Shaping a nanobody against a DUF4913 protein

A tryptophan on a loop, just ahead of a helix, was the landmark of this site on a DUF4913 domain-containing protein from Mycobacteriales. The binder was a 116-residue nanobody. Every structure and binding outcome here was computed, and none was measured in the lab.

Target: MSSEPESDTEAPALAYPWFVDWLDDWFFPQYTLRLASGNREGTHTWCSEWWRHRVVAVRLAALWQAWEAARITPDGSAMDSWWLMHADPTMRVLTDAANGPMWRCTPQRHDPVATLPVKPVPPGFFPRPATPEPVSATRTGNTATSSPNGQTAGGRPSTDTVTDLDDGLEL

Starting nanobody: EVQLVESGGGLVQAGGSLRLFCAASGFTIEDDLFAWLRQAPGKRREWVALIFVDGDALYADSVKDRFTISRDNAKNTVSLQMNSLKPEDTAIYFCARYGSINRKLWGQGTQVTVSS

Structure prediction before any mutation:
Amino acid sequence: MSSEPESDTEAPALAYPWFVDWLDDWFFPQYTLRLASGNREGTHTWCSEWWRHRVVAVRLAALWQAWEAARITPDGSAMDSWWLMHADPTMRVLTDAANGPMWRCTPQRHDPVATLPVKPVPPGFFPRPATPEPVSATRTGNTATSSPNGQTAGGRPSTDTVTDLDDGLEL
Amino acid sequence: EVQLVESGGGLVQAGGSLRLFCAASGFTIEDDLFAWLRQAPGKRREWVALIFVDGDALYADSVKDRFTISRDNAKNTVSLQMNSLKPEDTAIYFCARYGSINRKLWGQGTQVTVSS
């Protein structure tokens, strides 16, 4: 007699299965702000080809995922919290005409923006992580404590991914 | 004419693998976003995987670690490698694209059937 995990629970259907439809049909039509025409300090910009900026596309997809979660949350304040905690802070960063990821762009013209310039971290500069404490069934002895991070590199790409120069450094 | 054509669907046993392809014609995919979505019988269409312009990908929780979306700009194709398939993965799979030419494009879909 054992209880099944939550595999029997069907996930709620998304209102917008593709985040681009959410942007075109729900989010962009209602998001209004004054866009810069000259001085960019303290003003806003937008790129009509926004999807060509990696950080813009990734953050808007994340914003959509948060919206879908808020939409089905029973708390009546969930959507207001989504605006205050997710949408407004995200858009403040993305639309910053002087310092944001689209600072070189106008509504009519896309110009790439460089990623951060970085060099590899020198070998040994940070201590290697300690070997995780093994579960008794998985203990392998002392010689396996330095296994490579290939399996554990889930969301942690090497610092070298930033040195893969992009199109945005071409000024 | 710009269009997307999916291929690679078929019948496979649970635990098996399948690779879908989305071929673009009439435009180059280099600067476009792509997604795979699916629609099971009697259910609403759902998102499966997204691939951004630079090759970064995002996956629905139900397929994470089993599916891999990739793009080949030289062959003008996007693909979806599907491993460890389950009967719940049975659906029509659609390729979708967002870009400058014709903004949104959808393929006509390819059937994937996973037998238990």

Numbering runs sequentially along each chain, not by an antibody scheme. The target's loop tryptophan, Trp18, lay against the binder's Ala35, Leu37, Ala96, Tyr98 and Trp106. Nearby target helices offered an acidic stretch (Asp21, Asp24, Asp25), more tryptophans (Trp50, Trp51) and basic residues (Arg52, Arg54). A script chose the substitutions, making each variant from the best design so far, called the template.

1. The predicted outcome of D54Y+R103L was a large loss of binding. The binder's Asp54, in CDR2, had formed a salt bridge with the target's Arg54, while Arg103 in CDR3 only grazed the target's Asp24. Both substitutions removed a charge facing an opposite one. The variant had no reliable docked structure, and the loss could not be assigned to either change.

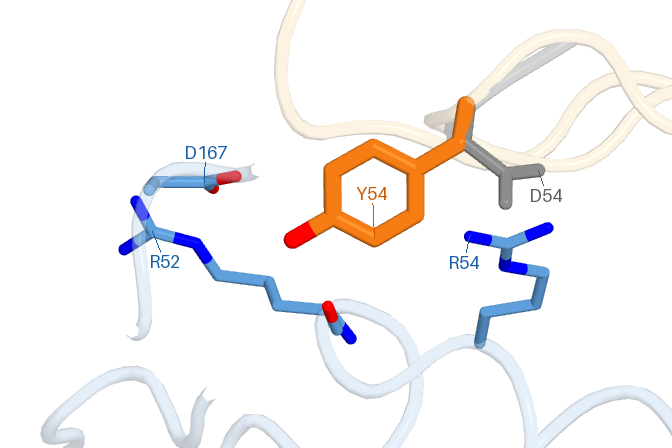
D54Y laid onto the template's pose near target Arg52 and Arg54, with the old side chain gray, the new one orange and target residues blue. In every panel, a dashed line is a polar contact in that particular model; only those that persist from model to model count as bonds in the text.

2. For Y98F, predicted affinity was far lower than the template's. Tyr98 in CDR3 had rested against the target's Trp18, Val20, Trp50 and Trp51 and hydrogen-bonded to its Asp24. Phenylalanine kept the ring and lacked only the hydroxyl, yet the model could no longer place the binder with confidence. That suggested the bond to Asp24 was an important anchor.

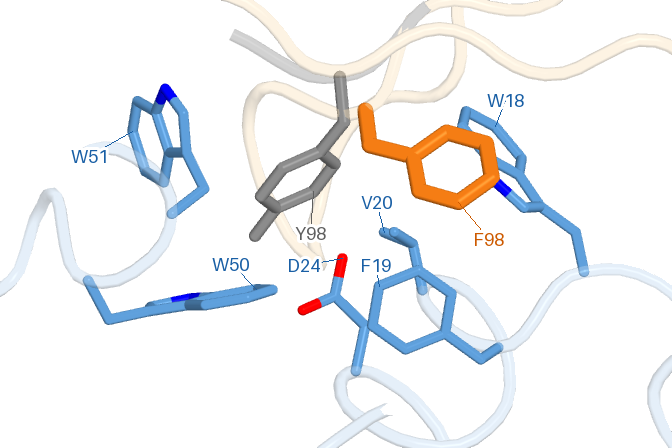
Y98F laid onto the template's pose, with target Trp18, Val20, Asp24, Trp50 and Trp51.

3. In the D31F+Y98I variant, the binder's modelled hold was much weaker. Asp31 in CDR1 had made a salt bridge with the target's Arg52 and a backbone hydrogen bond to its Trp51. Phenylalanine could not pair with that charge, and isoleucine at 98 offered neither ring nor hydroxyl. No dependable pose emerged, and the change at 98 alone might have been enough.

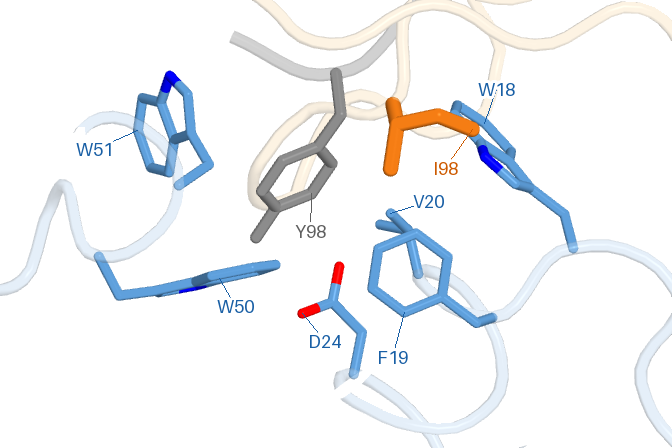
Y98I overlaid on the template's pose, among target Trp18, Asp24, Trp50 and Trp51.

4. The D31E+L58K mutant was expected to bind far less avidly than the template. Glutamate kept the charge facing the target's Arg52 but added length. Lysine put a charge in CDR2 where Leu58 had brushed the target's Ala61 and Gln65. The docking became uncertain, and the earlier contacts did not reveal which substitution was responsible.

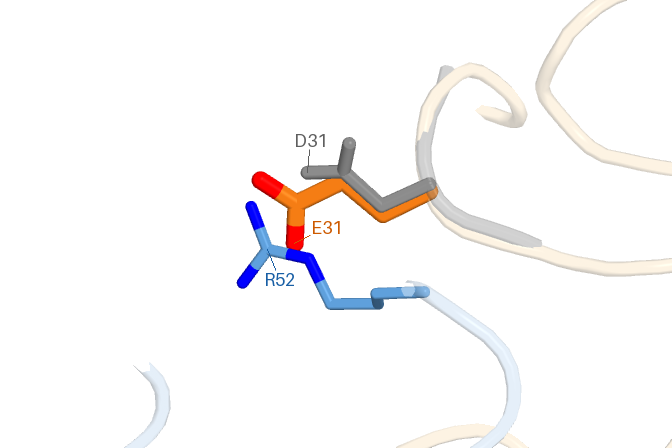
D31E placed on the template's pose beside target Arg52.

5. The computed outcome of D56F was a gain in binding. Asp56 in CDR2 had formed a salt bridge with the target's Arg54. Phenylalanine gave that up, but still lay against Arg54 and also reached the target's Val58. The pose shifted, and the binder's Leu33 lost contact with the target's Trp50. A ring covering the arginine and valine apparently outweighed an extra charge pair, with the binder's Asp54 still available for that role. This variant became the template.

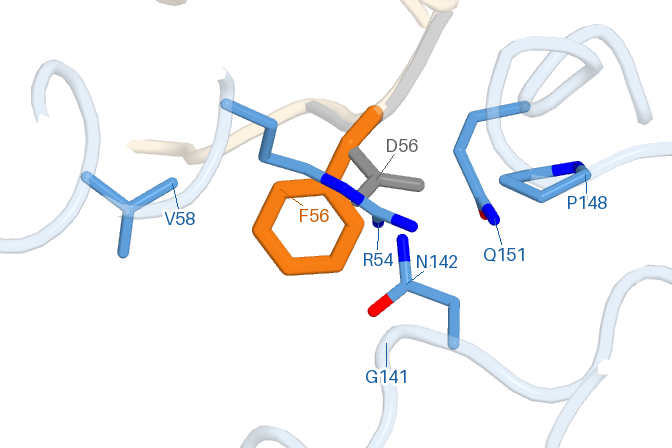
D56F near target Arg54 and Val58, with the old binder laid onto the new pose.

6. With A35L+A96W, predicted affinity fell far below the template's. The binder's Ala35 in CDR1 and Ala96 in CDR3 had both touched the target's Trp18, their short side chains leaving room for its ring. Enlarging both probably crowded that space, although the variant gave no trustworthy complex in which to check.

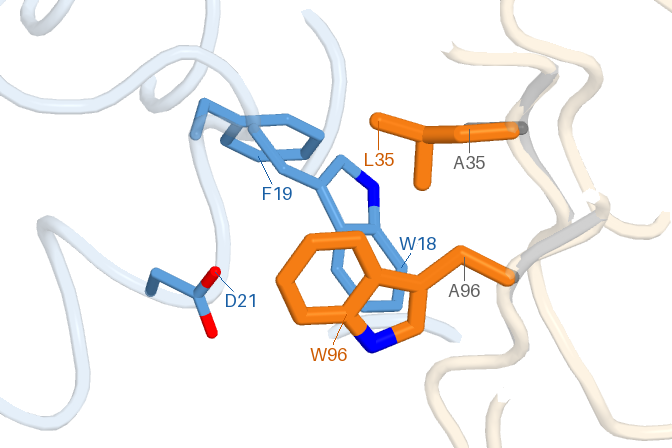
A35L+A96W overlaid on the template's pose around target Trp18, Phe19 and Asp21.

7. In the Y98Q+G99S variant, the predicted grip on the target was much weaker, with no convincing pose. Glutamine could in principle hydrogen-bond to the target's Asp24, but lacked the broad ring that Tyr98 had set among the tryptophans. Serine added a side chain where the binder's Gly99 had skimmed the target's Trp51. Either could have contributed.

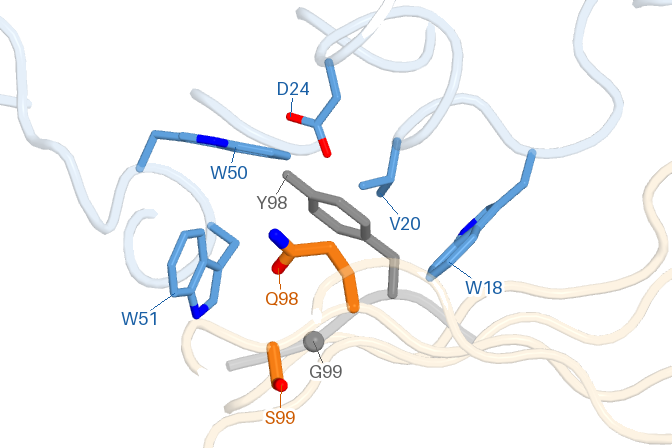
Y98Q+G99S with target Trp18, Val20, Asp24, Trp50 and Trp51.

8. The A57H mutant was expected to bind about as well as the template. Neither alanine nor histidine at this CDR2 position made a lasting contact with the target, which probably explained the indifference despite a shift in pose. The substitution was not carried forward.

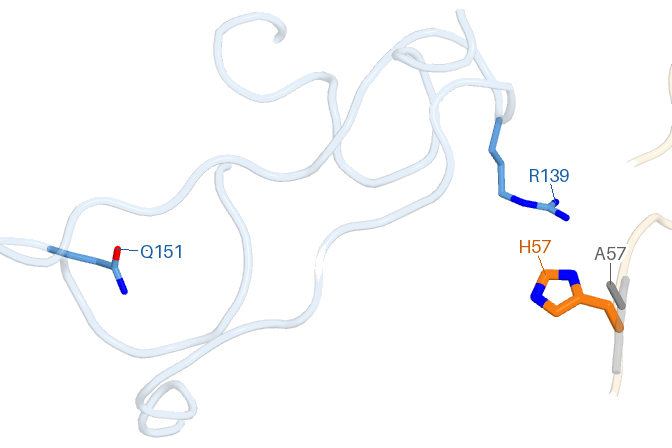
A57H with target Arg139 and Gln151.

9. The modelled outcome of K104N was a steep loss of binding. Lys104 in CDR3 had leaned on the target's Trp18 and formed salt bridges with its Asp21 and Asp24. Asparagine, shorter and neutral, left the binder without a well-defined placement. This acidic stretch seemed to need a long, positively charged partner.

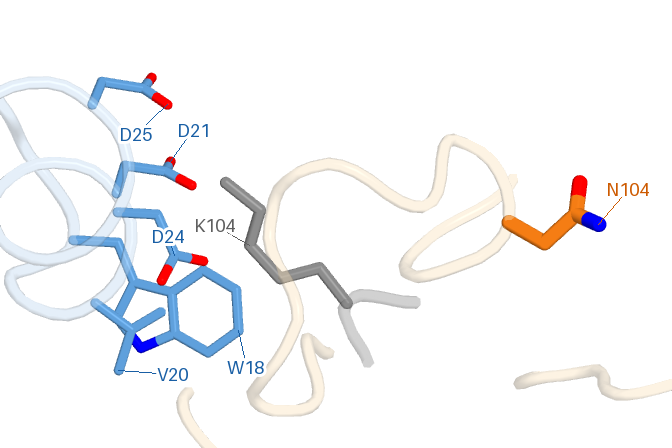
K104N laid onto the template's pose, facing target Trp18, Asp21, Asp24 and Asp25.

10. For D31N+F52L, predicted affinity was higher than the template's. The binder's Asn31 kept the backbone hydrogen bond to the target's Trp51 and stayed against its Arg52, exchanging the salt bridge for a hydrogen bond. In CDR2, Phe52 had contacted the target's Ala57 and Val58, whereas the smaller leucine contacted Ala57 and Arg54. The pose moved, and the binder's Val53 came away from Trp51. Neither substitution could be credited alone, but a negative charge at 31 was evidently dispensable here. Both entered the template.

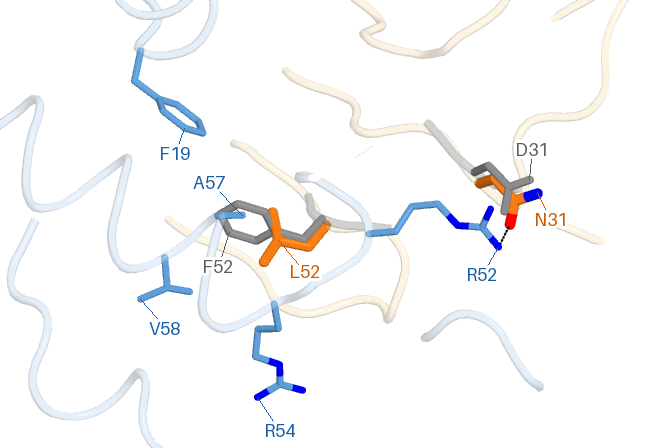
D31N+F52L with target Arg52, Arg54, Ala57 and Val58.

11. In the D32V+F56H variant, the computed hold was far weaker. Asp32 in CDR1 had only just reached the target's Trp51, while the binder's Phe56 had covered the target's Arg54 and Val58. The smaller, more polar histidine may have suited that surface less well, or valine may have disturbed CDR1. With no reliable structure, these possibilities stayed unresolved.

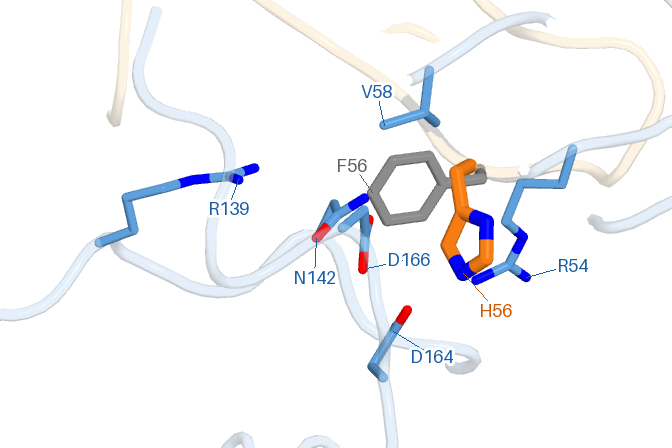
F56H overlaid on the template's pose near target Arg54 and Val58.

12. The N31S+S100F mutant was expected to bind much less avidly than the template. In a shifted pose, the binder's Ser31 retained the backbone hydrogen bond to the target's Trp51 but lost all contact with its Arg52, perhaps being too short. In CDR3, Ser100 had grazed the target's Glu49 and Trp51, and the bulky phenylalanine merely grazed Trp51. Losing Arg52 was a plausible cause, though not an isolated one.

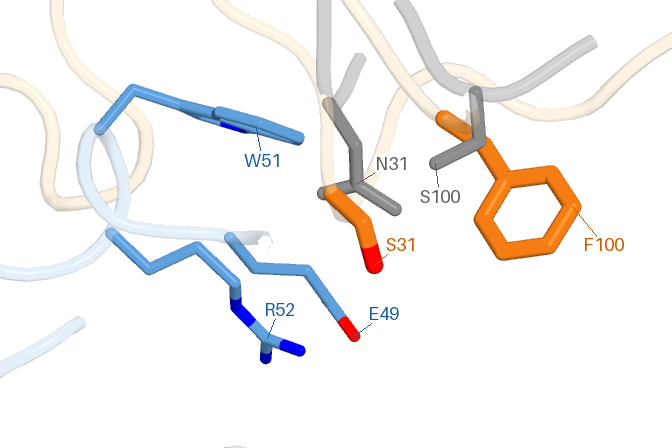
N31S+S100F with target Glu49, Trp51 and Arg52.

13. The predicted outcome of Y98M was a large loss of binding, and the binder no longer docked convincingly. Methionine was hydrophobic and flexible, but could reproduce neither the flat face that Tyr98 presented to the target's tryptophans nor its hydrogen bond to Asp24. Together with Y98F, this suggested that nonpolar bulk was not enough here.

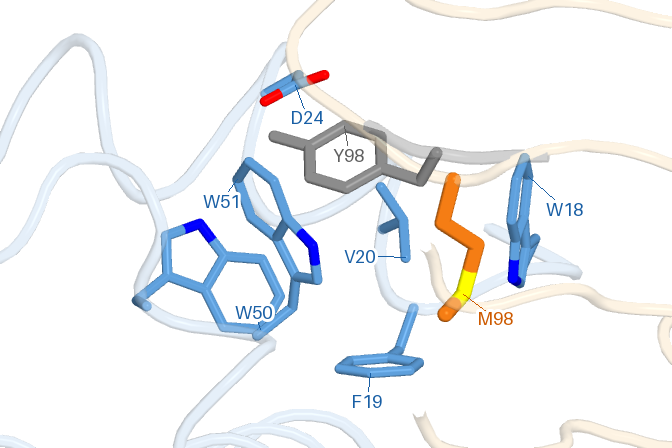
Y98M laid onto the template's pose, with target Trp18, Val20, Asp24, Trp50 and Trp51.

14. For R97F+R103Q, modelled affinity was far lower than the template's. In CDR3, Arg97 had only brushed the target's Trp18, but Arg103 by now formed a salt bridge with its Asp24. Neither replacement made a steady contact. The pose shifted, and the binder's Tyr98 lost touch with the target's Trp50. Removing positive charge beside the acidic stretch probably hurt, although a change in loop shape could also have contributed.

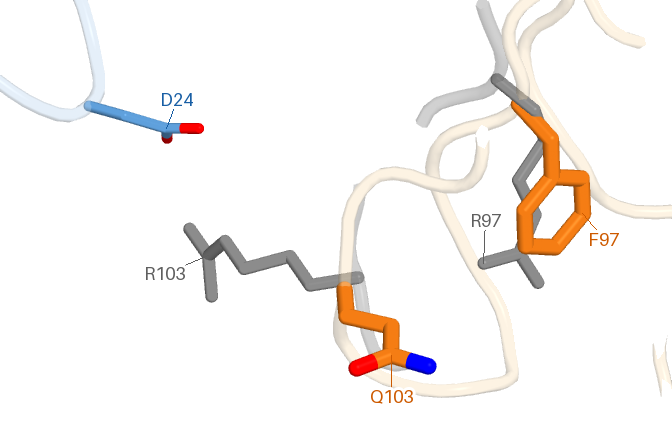
R97F+R103Q with target Asp24.

15. In the A35V+Y59M variant, the predicted hold was weaker. The binder's Val35 touched the target's Trp18 as alanine had, but the neighboring framework residue Leu37 lost its contact with that ring, hinting at crowding. In CDR2, Tyr59 had made only glancing contact with the target's terminal Leu171, and methionine made none that persisted. The two effects were not separated.

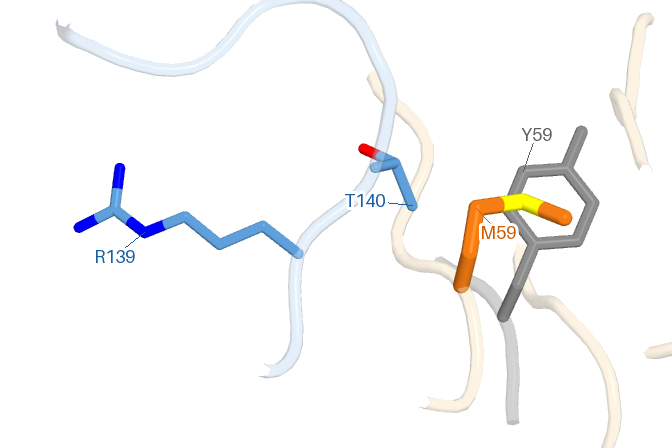
Y59M with target Arg139 and Thr140.

16. The I29L+K104R mutant was expected to bind more avidly than the template. Position 29 in CDR1 had no steady target contact before or after. The binder's Arg104 kept lysine's salt bridges with the target's Asp21 and Asp24 and extended them to Asp25, while giving up contact with Trp18. As the pose adjusted, the binder's Leu33 met Trp18 and Tyr98 left it. Arginine's broad charged group offered the likelier explanation, though an indirect effect of Leu29 remained possible. Both substitutions were kept.

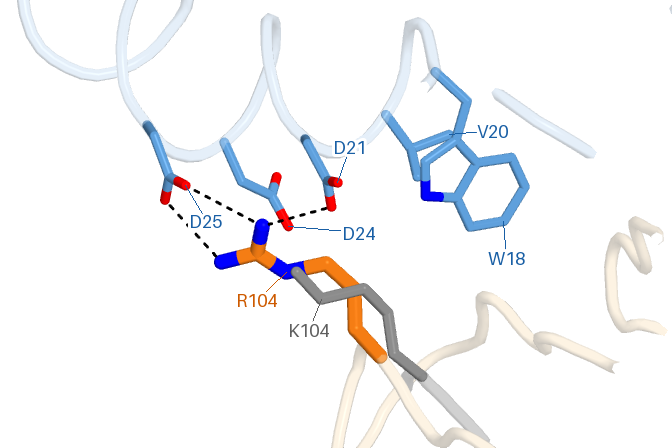
K104R with target Trp18, Asp21, Asp24 and Asp25.

The best design overall carried I29L+D31N+F52L+D56F+K104R. It was predicted to bind far better than the starting nanobody, with a confidently modelled interface.

Final nanobody: EVQLVESGGGLVQAGGSLRLFCAASGFTLENDLFAWLRQAPGKRREWVALILVDGFALYADSVKDRFTISRDNAKNTVSLQMNSLKPEDTAIYFCARYGSINRRLWGQGTQVTVSS

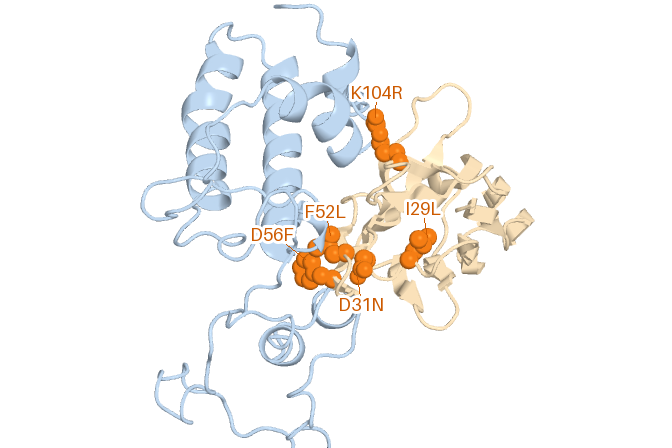
The whole final complex, with the target pale blue, the binder pale orange and side chains that differ from the start as orange spheres.

The predictions favored a binder that cradled the target's Trp18, with small alanines at 35 and 96 and larger hydrophobic residues at Leu33, Leu37 and Trp47. They favored tyrosine at 98, its ring against the target's Val20, Trp50 and Trp51 and its hydroxyl available to Asp24. Facing the target's Asp21, Asp24 and Asp25, they preferred long, positive side chains, with arginine at both 103 and 104 in the best design.

Toward the target's Arg52, aspartate or asparagine at 31 supplied a compact polar partner. Around the target's Arg54, Ala57 and Val58, the favored arrangement mixed a salt bridge from the binder's Asp54 with nonpolar cover from Leu52 and Phe56. The clearest things to avoid, according to the predictions, were replacing Tyr98 and putting a short, neutral residue at 104. Paired substitutions also argued, less conclusively, against adding bulk at 35 or 96, removing the charges at 54 or 103, and losing contact with the target's Arg52.